Q: The target is a chemotaxis phosphatase CheX-like domain-containing protein from Rosistilla, and the binder is a nanobody.

Target sequence: MLTSENQAFQKAVEEILASCLSCDATLKEIGETTPADRIHEIKGIIGISGAICGTAALSITRDFAYKATGALLGETPTELNSDVVDAVGEIVNMIAGRARVLLGNEATNMSLPSVILGQCEIAFGSENHGTCLRFETPWGPVSMELVLKQQSNSPIPNVTPVAILA

Starting nanobody: EVQLVESGGGLVQAGGSLRLFCAASGFTLRKHIMAWLRQAPGKRREWVALIFGGGNADYADSVKDRFTISRDNAKNTVSLQMNSLKPEDTAIYFCAREKYGRALLWGQGTQVTVSS

The predicted pose of the binder on its target:
Amino acid sequence: MLTSENQAFQKAVEEILASCLSCDATLKEIGETTPADRIHEIKGIIGISGAICGTAALSITRDFAYKATGALLGETPTELNSDVVDAVGEIVNMIAGRARVLLGNEATNMSLPSVILGQCEIAFGSENHGTCLRFETPWGPVSMELVLKQQSNSPIPNVTPVAILA
Amino acid sequence: EVQLVESGGGLVQAGGSLRLFCAASGFTLRKHIMAWLRQAPGKRREWVALIFGGGNADYADSVKDRFTISRDNAKNTVSLQMNSLKPEDTAIYFCAREKYGRALLWGQGTQVTVSS
Repeated sequence: MLTSENQAFQKAVEEILASCLSCDATLKEIGETTPADRIHEIKGIIGISGAICGTAALSITRDFAYKATGALLGETPTELNSDVVDAVGEIVNMIAGRARVLLGNEATNMSLPSVILGQCEIAFGSENHGTCLRFETPWGPVSMELVLKQQSNSPIPNVTPVAILA
Repeated sequence: EVQLVESGGGLVQAGGSLRLFCAASGFTLRKHIMAWLRQAPGKRREWVALIFGGGNADYADSVKDRFTISRDNAKNTVSLQMNSLKPEDTAIYFCAREKYGRALLWGQGTQVTVSS
């Protein structure tokens, strides 16, 4: 059973990939983050604060990132460069923004995205468990890792994930 | 020296059309995400449309199918074709260079007034 946050992010991934990349994503699995998720070489990470707080991370392969960059910028890169970083950051930002709209929560703020190049694990606090939405696409696997909770009247926390290079 | 200058605003009757232009100077538009924003009296500035460096575009639901954003990288311009205008489209329209949904540079704006 998906939470409303997980449902909003599932729909946001599907809609953004379809509309902005012409790349249909199909949700295949929902679970916890596992060591197998390390095959994703690139992560776009964005912090969310306010009525909903936590972290959302888009995990993709190099091949996916190159194709997505080509779709957004009109030139497909042949190496990991600043265009790839910009495109991945824009994609995770659009997904988080769309999910925020679907949740109807105008009191939610988003950080600037961060992009990590290279295999890594995202570590959450000792009592936080991430939910991983795993999608198949024509361009390879895509995962969305979420550590989110609703707040109604709390100060806006500074929620920053810790990236550990493998 | 880096600036965006909007033009093409004016008064138009409901159902009419108008084309806005944005000229960039001091930088090239190539690869930059460009957007149109608008601010109606008493309201927050809202996103209207954006266009990626490769030419793909996205629109706010309220203007979808009526407005078309386009770019001409050779002329260093962005335009917004506005059709089937409604009184609620009345606003100051701003051209912006954006990153991650944030307008990092915008112009002084051009007024669009749609009479009923």

How does this design sit?

A: Every structure and binding outcome here comes from prediction, with nothing measured. Numbering is sequential along each chain, not by an antibody scheme.

The nanobody covers a mostly helical surface. In CDR1, Lys31 forms a salt bridge with target Asp83, and Ile33 rests against target Glu90. In CDR2, Phe52 meets target Leu72 and Met94, while Gly54 and Asn56 hydrogen-bond to the target backbone. In CDR3, Lys99 pairs with target Asp86, Tyr100 lies between a target helix and loop, and Arg102 reaches that same loop.

Q: What does p.Arg102Pro do in CDR3?

A: The modelled interface deteriorates. Arginine hydrogen-bonds to the backbone of target Met110 and leans on Leu112, whereas proline holds no lasting contact. Binder Tyr100 also loses its backbone bond to target Asn93, and new CDR2 contacts apparently do not compensate.

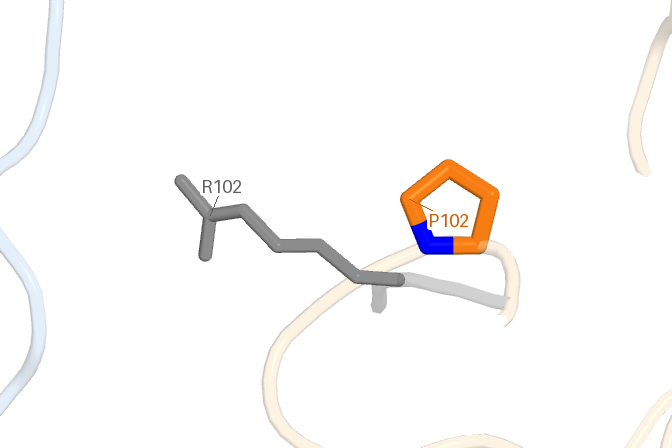
The p.Arg102Pro site, old binder overlaid on the new pose, with the old side chain gray, the new one orange and no target residue (otherwise blue) near enough to draw. Each close-up shows one of several predicted models, with close polar atoms joined by dashes; the description keeps to bonds found in a majority of the models.

Q: And p.Arg102Ile?

A: The modelled interface is about the same, so the parent stays. Isoleucine loses the bond to target Met110 and only grazes Leu112. That bond therefore seems dispensable, and proline's cost may come from constraining the loop.

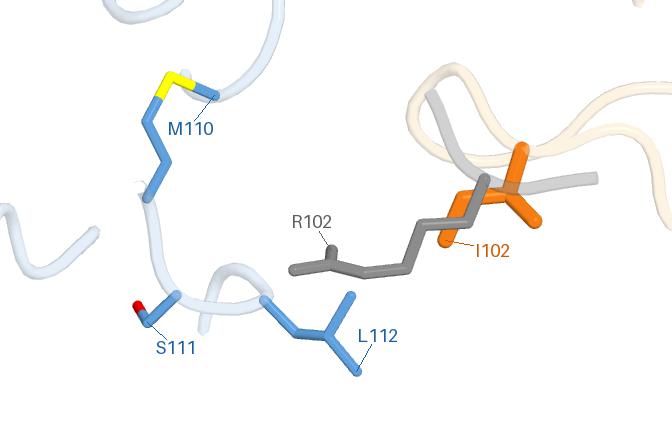
The p.Arg102Ile site with target Met110, Ser111 and Leu112.

Q: What about p.Gly53Glu in CDR2?

A: It makes little difference and is not kept. Glutamate settles against target Leu73, which glycine only brushes, but binder Lys31 loses its salt bridge to target Asp83. The gains and losses may cancel.

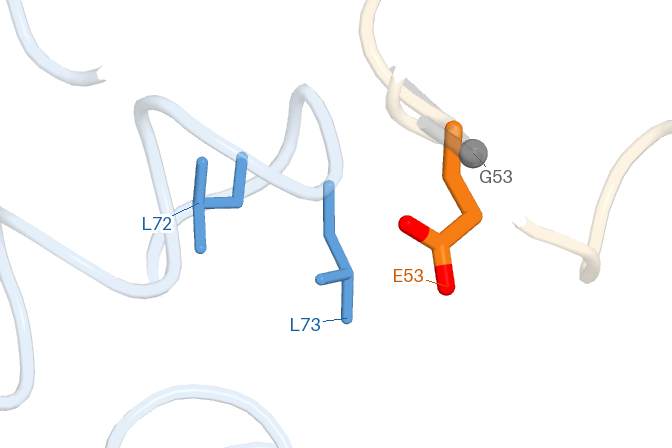
The p.Gly53Glu site with target Leu72 and Leu73.

Q: How does p.Tyr100His fare in CDR3?

A: This mutant's modelled interface deteriorates. Histidine keeps the backbone bonds to target Glu90 and Asn93 and adds a side-chain bond to Glu90, but gives up tyrosine's packing against Asn93 and Leu112. Nonpolar contact may matter more here than an extra hydrogen bond.

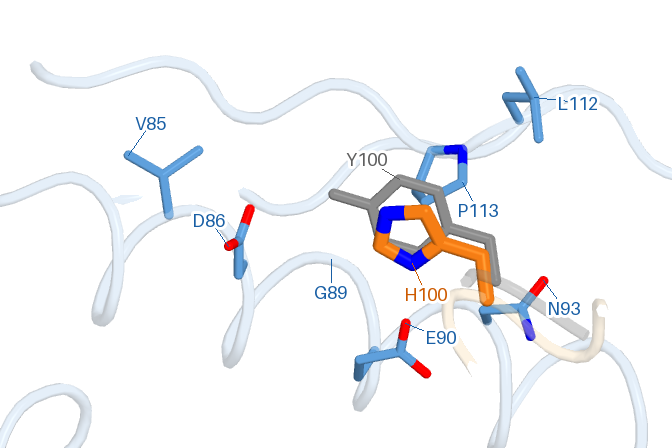
The p.Tyr100His site with target Gly89, Glu90, Asn93, Leu112 and Pro113.

Q: Back in CDR2, what comes of p.Gly53Ser?

A: The modelled interface holds level, and glycine stays. Serine makes hydrogen bonds to the backbone of target Leu72 and Leu73, which perhaps only replace bonds to water.

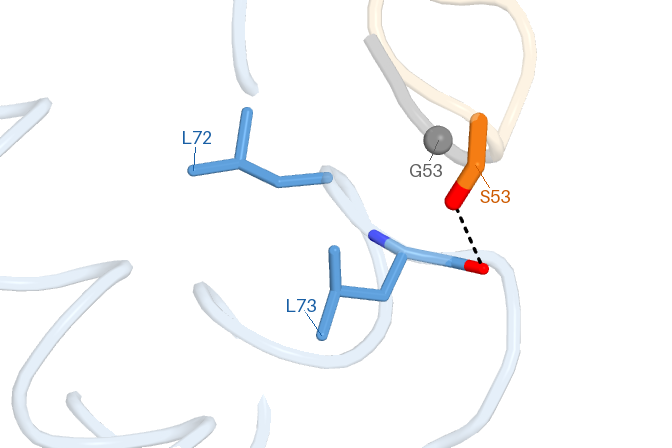
The p.Gly53Ser site beside target Leu72 and Leu73.

Q: And p.Gly101His in CDR3?

A: There is no real change, so the parent stands. Like glycine, histidine only skims target Glu90 and Asn93, and its ring finds no new partner.

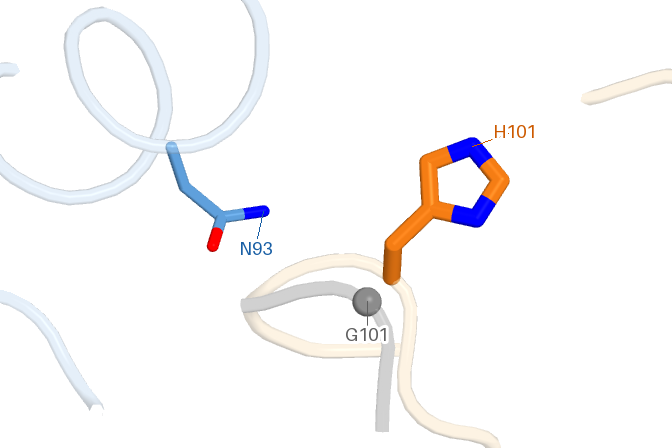
The p.Gly101His site with target Asn93.

Q: What happens with p.Lys31His in CDR1?

A: The mutation makes the modelled interface deteriorate. Histidine touches target Glu75 and hydrogen-bonds to Asp83, but lysine's salt bridge to Asp83 is gone. This acidic patch probably prefers a long, positive side chain to a shorter, mostly neutral one.

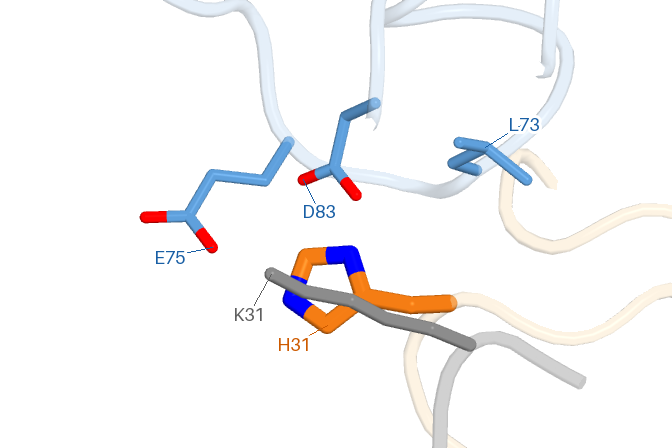
The p.Lys31His site with target Leu73, Glu75 and Asp83.

Q: What does p.Tyr100Leu do in CDR3?

A: The modelled interface improves, and this mutant becomes the parent. Leucine keeps the backbone bonds to target Glu90 and Asn93 and fits against both residues and Pro113, while letting go of Gly89 and Leu112. Elsewhere, binder Lys31 and Gly54 gain backbone bonds to target Leu73 and Ala71 respectively, and binder Asn56 closes against target Cys20. A compact hydrophobic residue may let the other loops seat better.

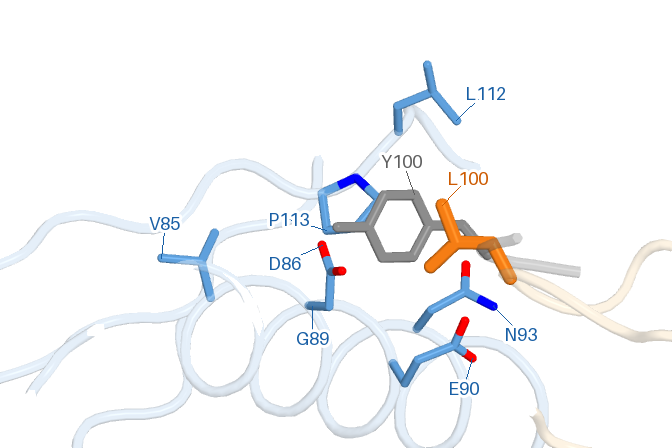
The p.Tyr100Leu site with target Gly89, Glu90, Asn93, Leu112 and Pro113.

Q: On that parent, what about p.Gly53Asn in CDR2?

A: The modelled interface deteriorates sharply. The parent's glycine makes a backbone bond to target Leu72, but the mutant cannot be placed reliably, so contacts cannot explain the result. Glutamate and serine are tolerated in the earlier parent, so the cause could be asparagine itself or the loop's new seating.

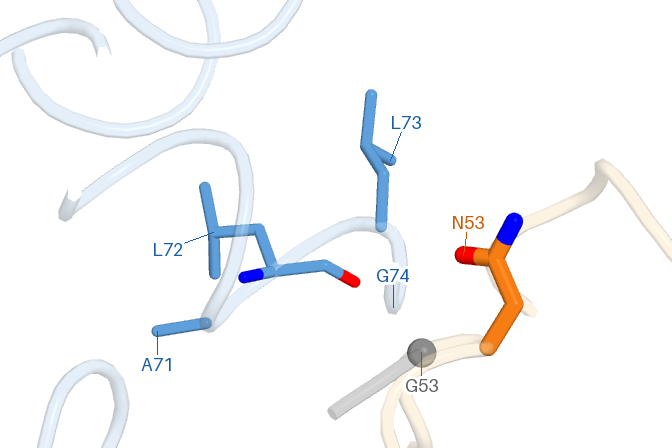
The p.Gly53Asn site with target Ala71, Leu72, Leu73 and Gly74.

Q: And p.Asn56Arg in the same loop?

A: With arginine, the modelled interface deteriorates. Asparagine hydrogen-bonds to target Ser22 and the backbone of Cys20. Arginine still touches Cys20 but bonds to the backbone of target Ser19 instead, and the binder's backbone bonds to target Leu73 and Ala71 disappear. Despite some new contacts, the longer side chain seems to disturb the fit.

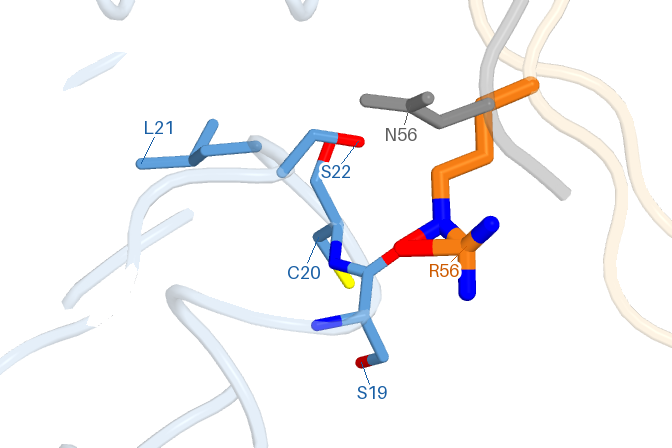
The p.Asn56Arg site with target Ser19, Cys20, Leu21 and Ser22.

Q: How does p.Gly101Ala fare in CDR3?

A: The modelled interface is essentially unchanged, and alanine is not adopted. It makes only glancing contact with target Glu90 and Asn93, hardly more than glycine. As with histidine, a side chain here seems to contribute little.

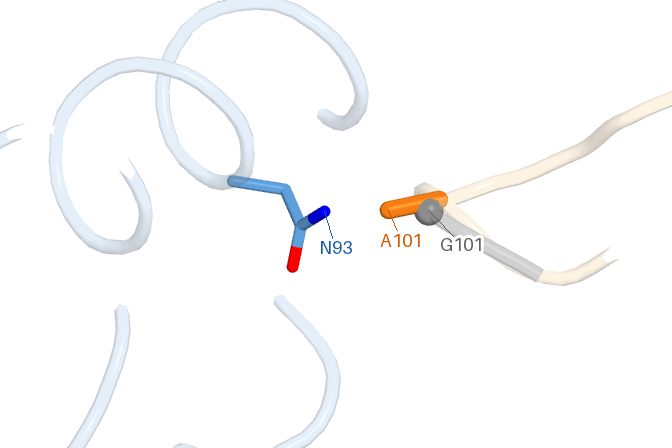
The p.Gly101Ala site with target Asn93.

Q: What follows from p.Gly54Pro in CDR2?

A: The modelled interface deteriorates, and the pose shifts. Proline presses against target Ala71, Leu73 and Gly74, but glycine's backbone bond to Ala71 is lost. Binder Lys31 and Asn56 also lose their bonds to target Leu73 and Ser22 respectively. Proline's rigid ring and missing amide hydrogen probably suit this backbone pairing poorly.

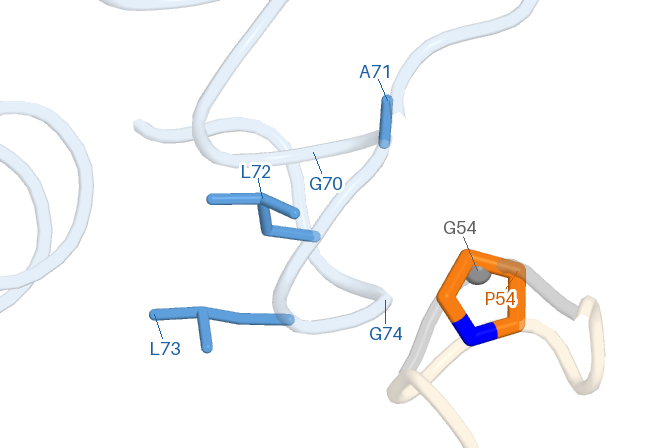
The p.Gly54Pro site with target Gly70 through Gly74.

Q: What about p.Leu100Met in CDR3?

A: It comes out about even, so leucine stays. Methionine keeps the backbone bonds and trades side-chain contact with target Asn93 for Asp86 and Gly89. Either nonaromatic hydrophobic side chain appears to fit.

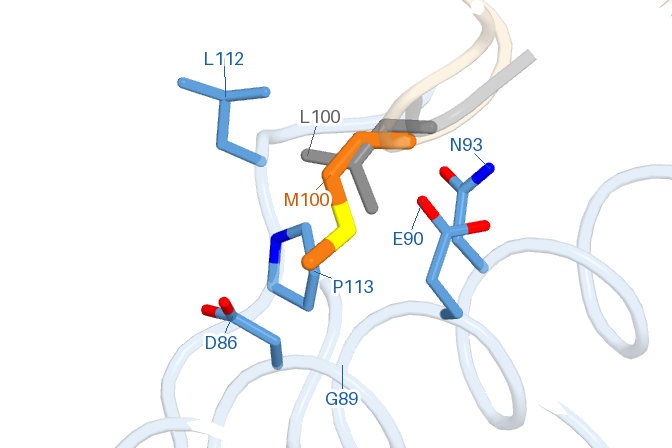
The p.Leu100Met site with target Asp86, Gly89, Glu90, Asn93 and Pro113.

Q: And p.Ile33Lys in CDR1?

A: The modelled interface neither improves nor deteriorates, and the parent remains. Lysine replaces isoleucine's packing against target Glu90 with a salt bridge, while binder Lys31 loses its backbone bond to target Leu73. That loss, or the cost of stripping water from the charges, may offset the new pair.

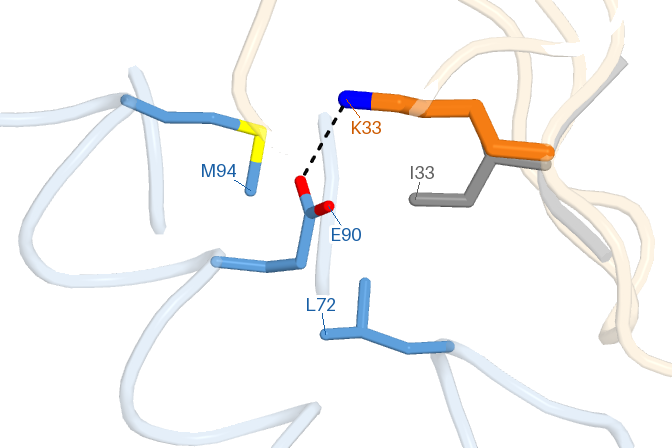
The p.Ile33Lys site with target Leu72, Glu90 and Met94.

Q: What does p.Ile33Phe do there?

A: It improves the modelled interface and joins Leu100 in the parent. Phenylalanine keeps the contact with target Glu90 and also reaches Leu72, which gains a backbone bond to binder Gly54. The larger ring plausibly fills hydrophobic space that isoleucine leaves open.

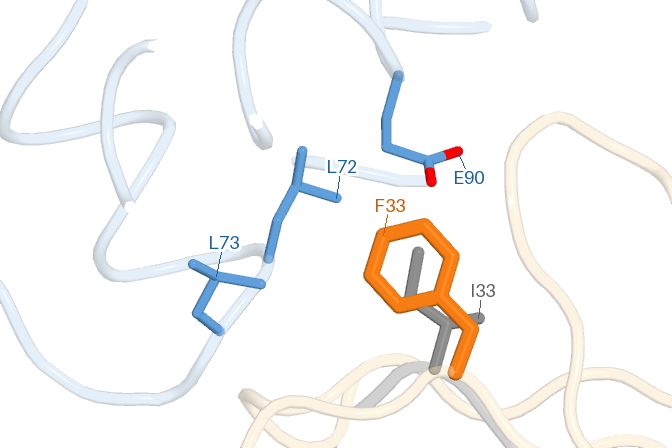
The p.Ile33Phe site with target Leu72, Leu73 and Glu90.

Q: How about p.Lys99His in CDR3?

A: The modelled interface deteriorates greatly. In this parent, lysine only brushes target Asp86 and Glu90, and histidine brushes just Glu90, so direct contacts do not explain so large an effect. Losing a positive charge near these acidic residues is one possible cause.

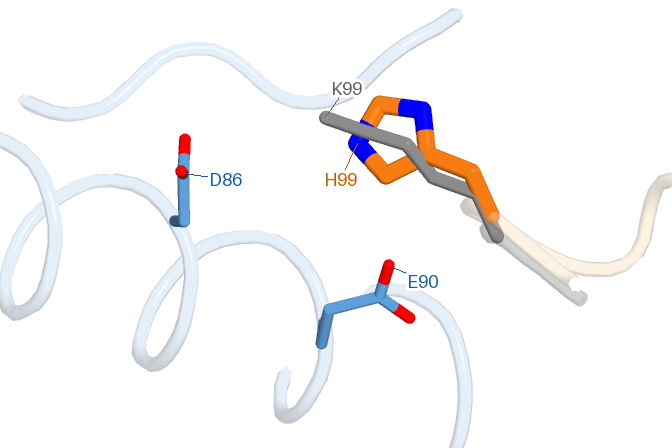
The p.Lys99His site with target Asp86 and Glu90.

Q: And p.Asp58Leu in CDR2?

A: Here the modelled interface improves, and the mutation is carried forward. Aspartate's salt bridge to target Arg98 gives way to leucine lying against target Ser19 and Cys20, while binder Gly54 loses its bond to target Leu72. Covering this patch with a nonpolar side chain appears to be worth more than the charge pair.

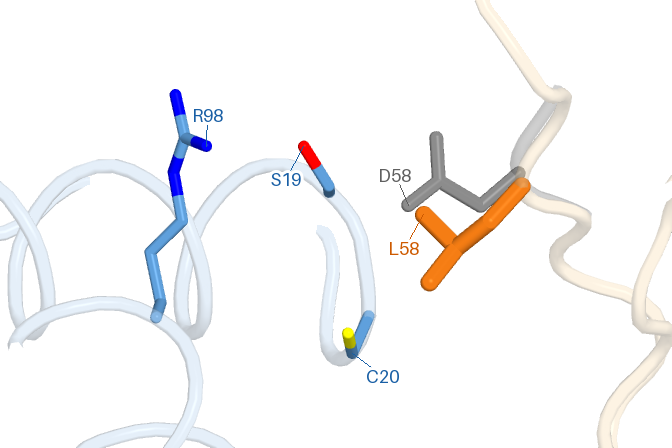
The p.Asp58Leu site with target Ser19, Cys20 and Arg98.

Q: Which design is best overall?

A: It is p.Ile33Phe + p.Asp58Leu + p.Tyr100Leu, whose modelled interface is greatly improved over the start and is predicted with confidence.

Final nanobody: EVQLVESGGGLVQAGGSLRLFCAASGFTLRKHFMAWLRQAPGKRREWVALIFGGGNALYADSVKDRFTISRDNAKNTVSLQMNSLKPEDTAIYFCAREKLGRALLWGQGTQVTVSS

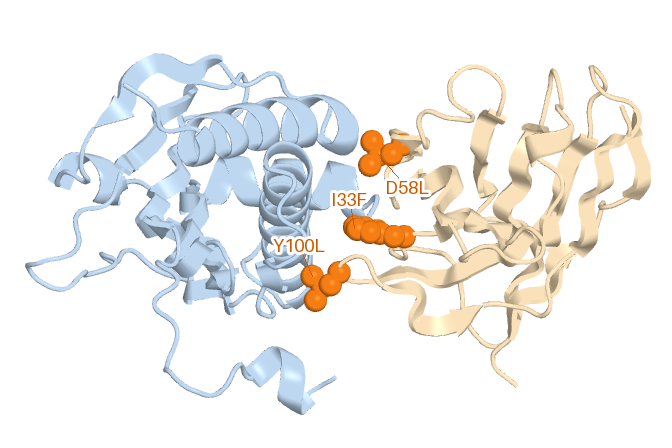
The whole final complex, target pale blue and binder pale orange, with side chains that differ from the start as orange spheres.

Q: What does this target want from a binder?

A: The predictions favor well-fitted hydrophobic side chains: phenylalanine at binder position 33 against target Leu72 and Glu90, leucine at 58 against target Ser19 and Cys20, and leucine or methionine at 100 against target Glu90 and Pro113, with its backbone bonded to Glu90 and Asn93. Binder Phe52, which is never varied, covers target Cys20, Leu72 and Met94.

They also favor positive charge facing the acidic residues. Binder Arg30 pairs with target Glu75, binder Lys31 pairs with target Glu75 and Asp83, and binder Lys99 matters despite its light contact. In CDR2, Gly53 and Gly54 bond to the backbone of target Leu72 and Ala71, and the short, polar Asn56 holds target Cys20 and Ser22.

On the binder, the predictions argue against histidine at 31, 99 or 100, proline at 54 or 102, asparagine at 53 and arginine at 56. An added hydrogen bond or salt bridge does not by itself promise a better modelled interface.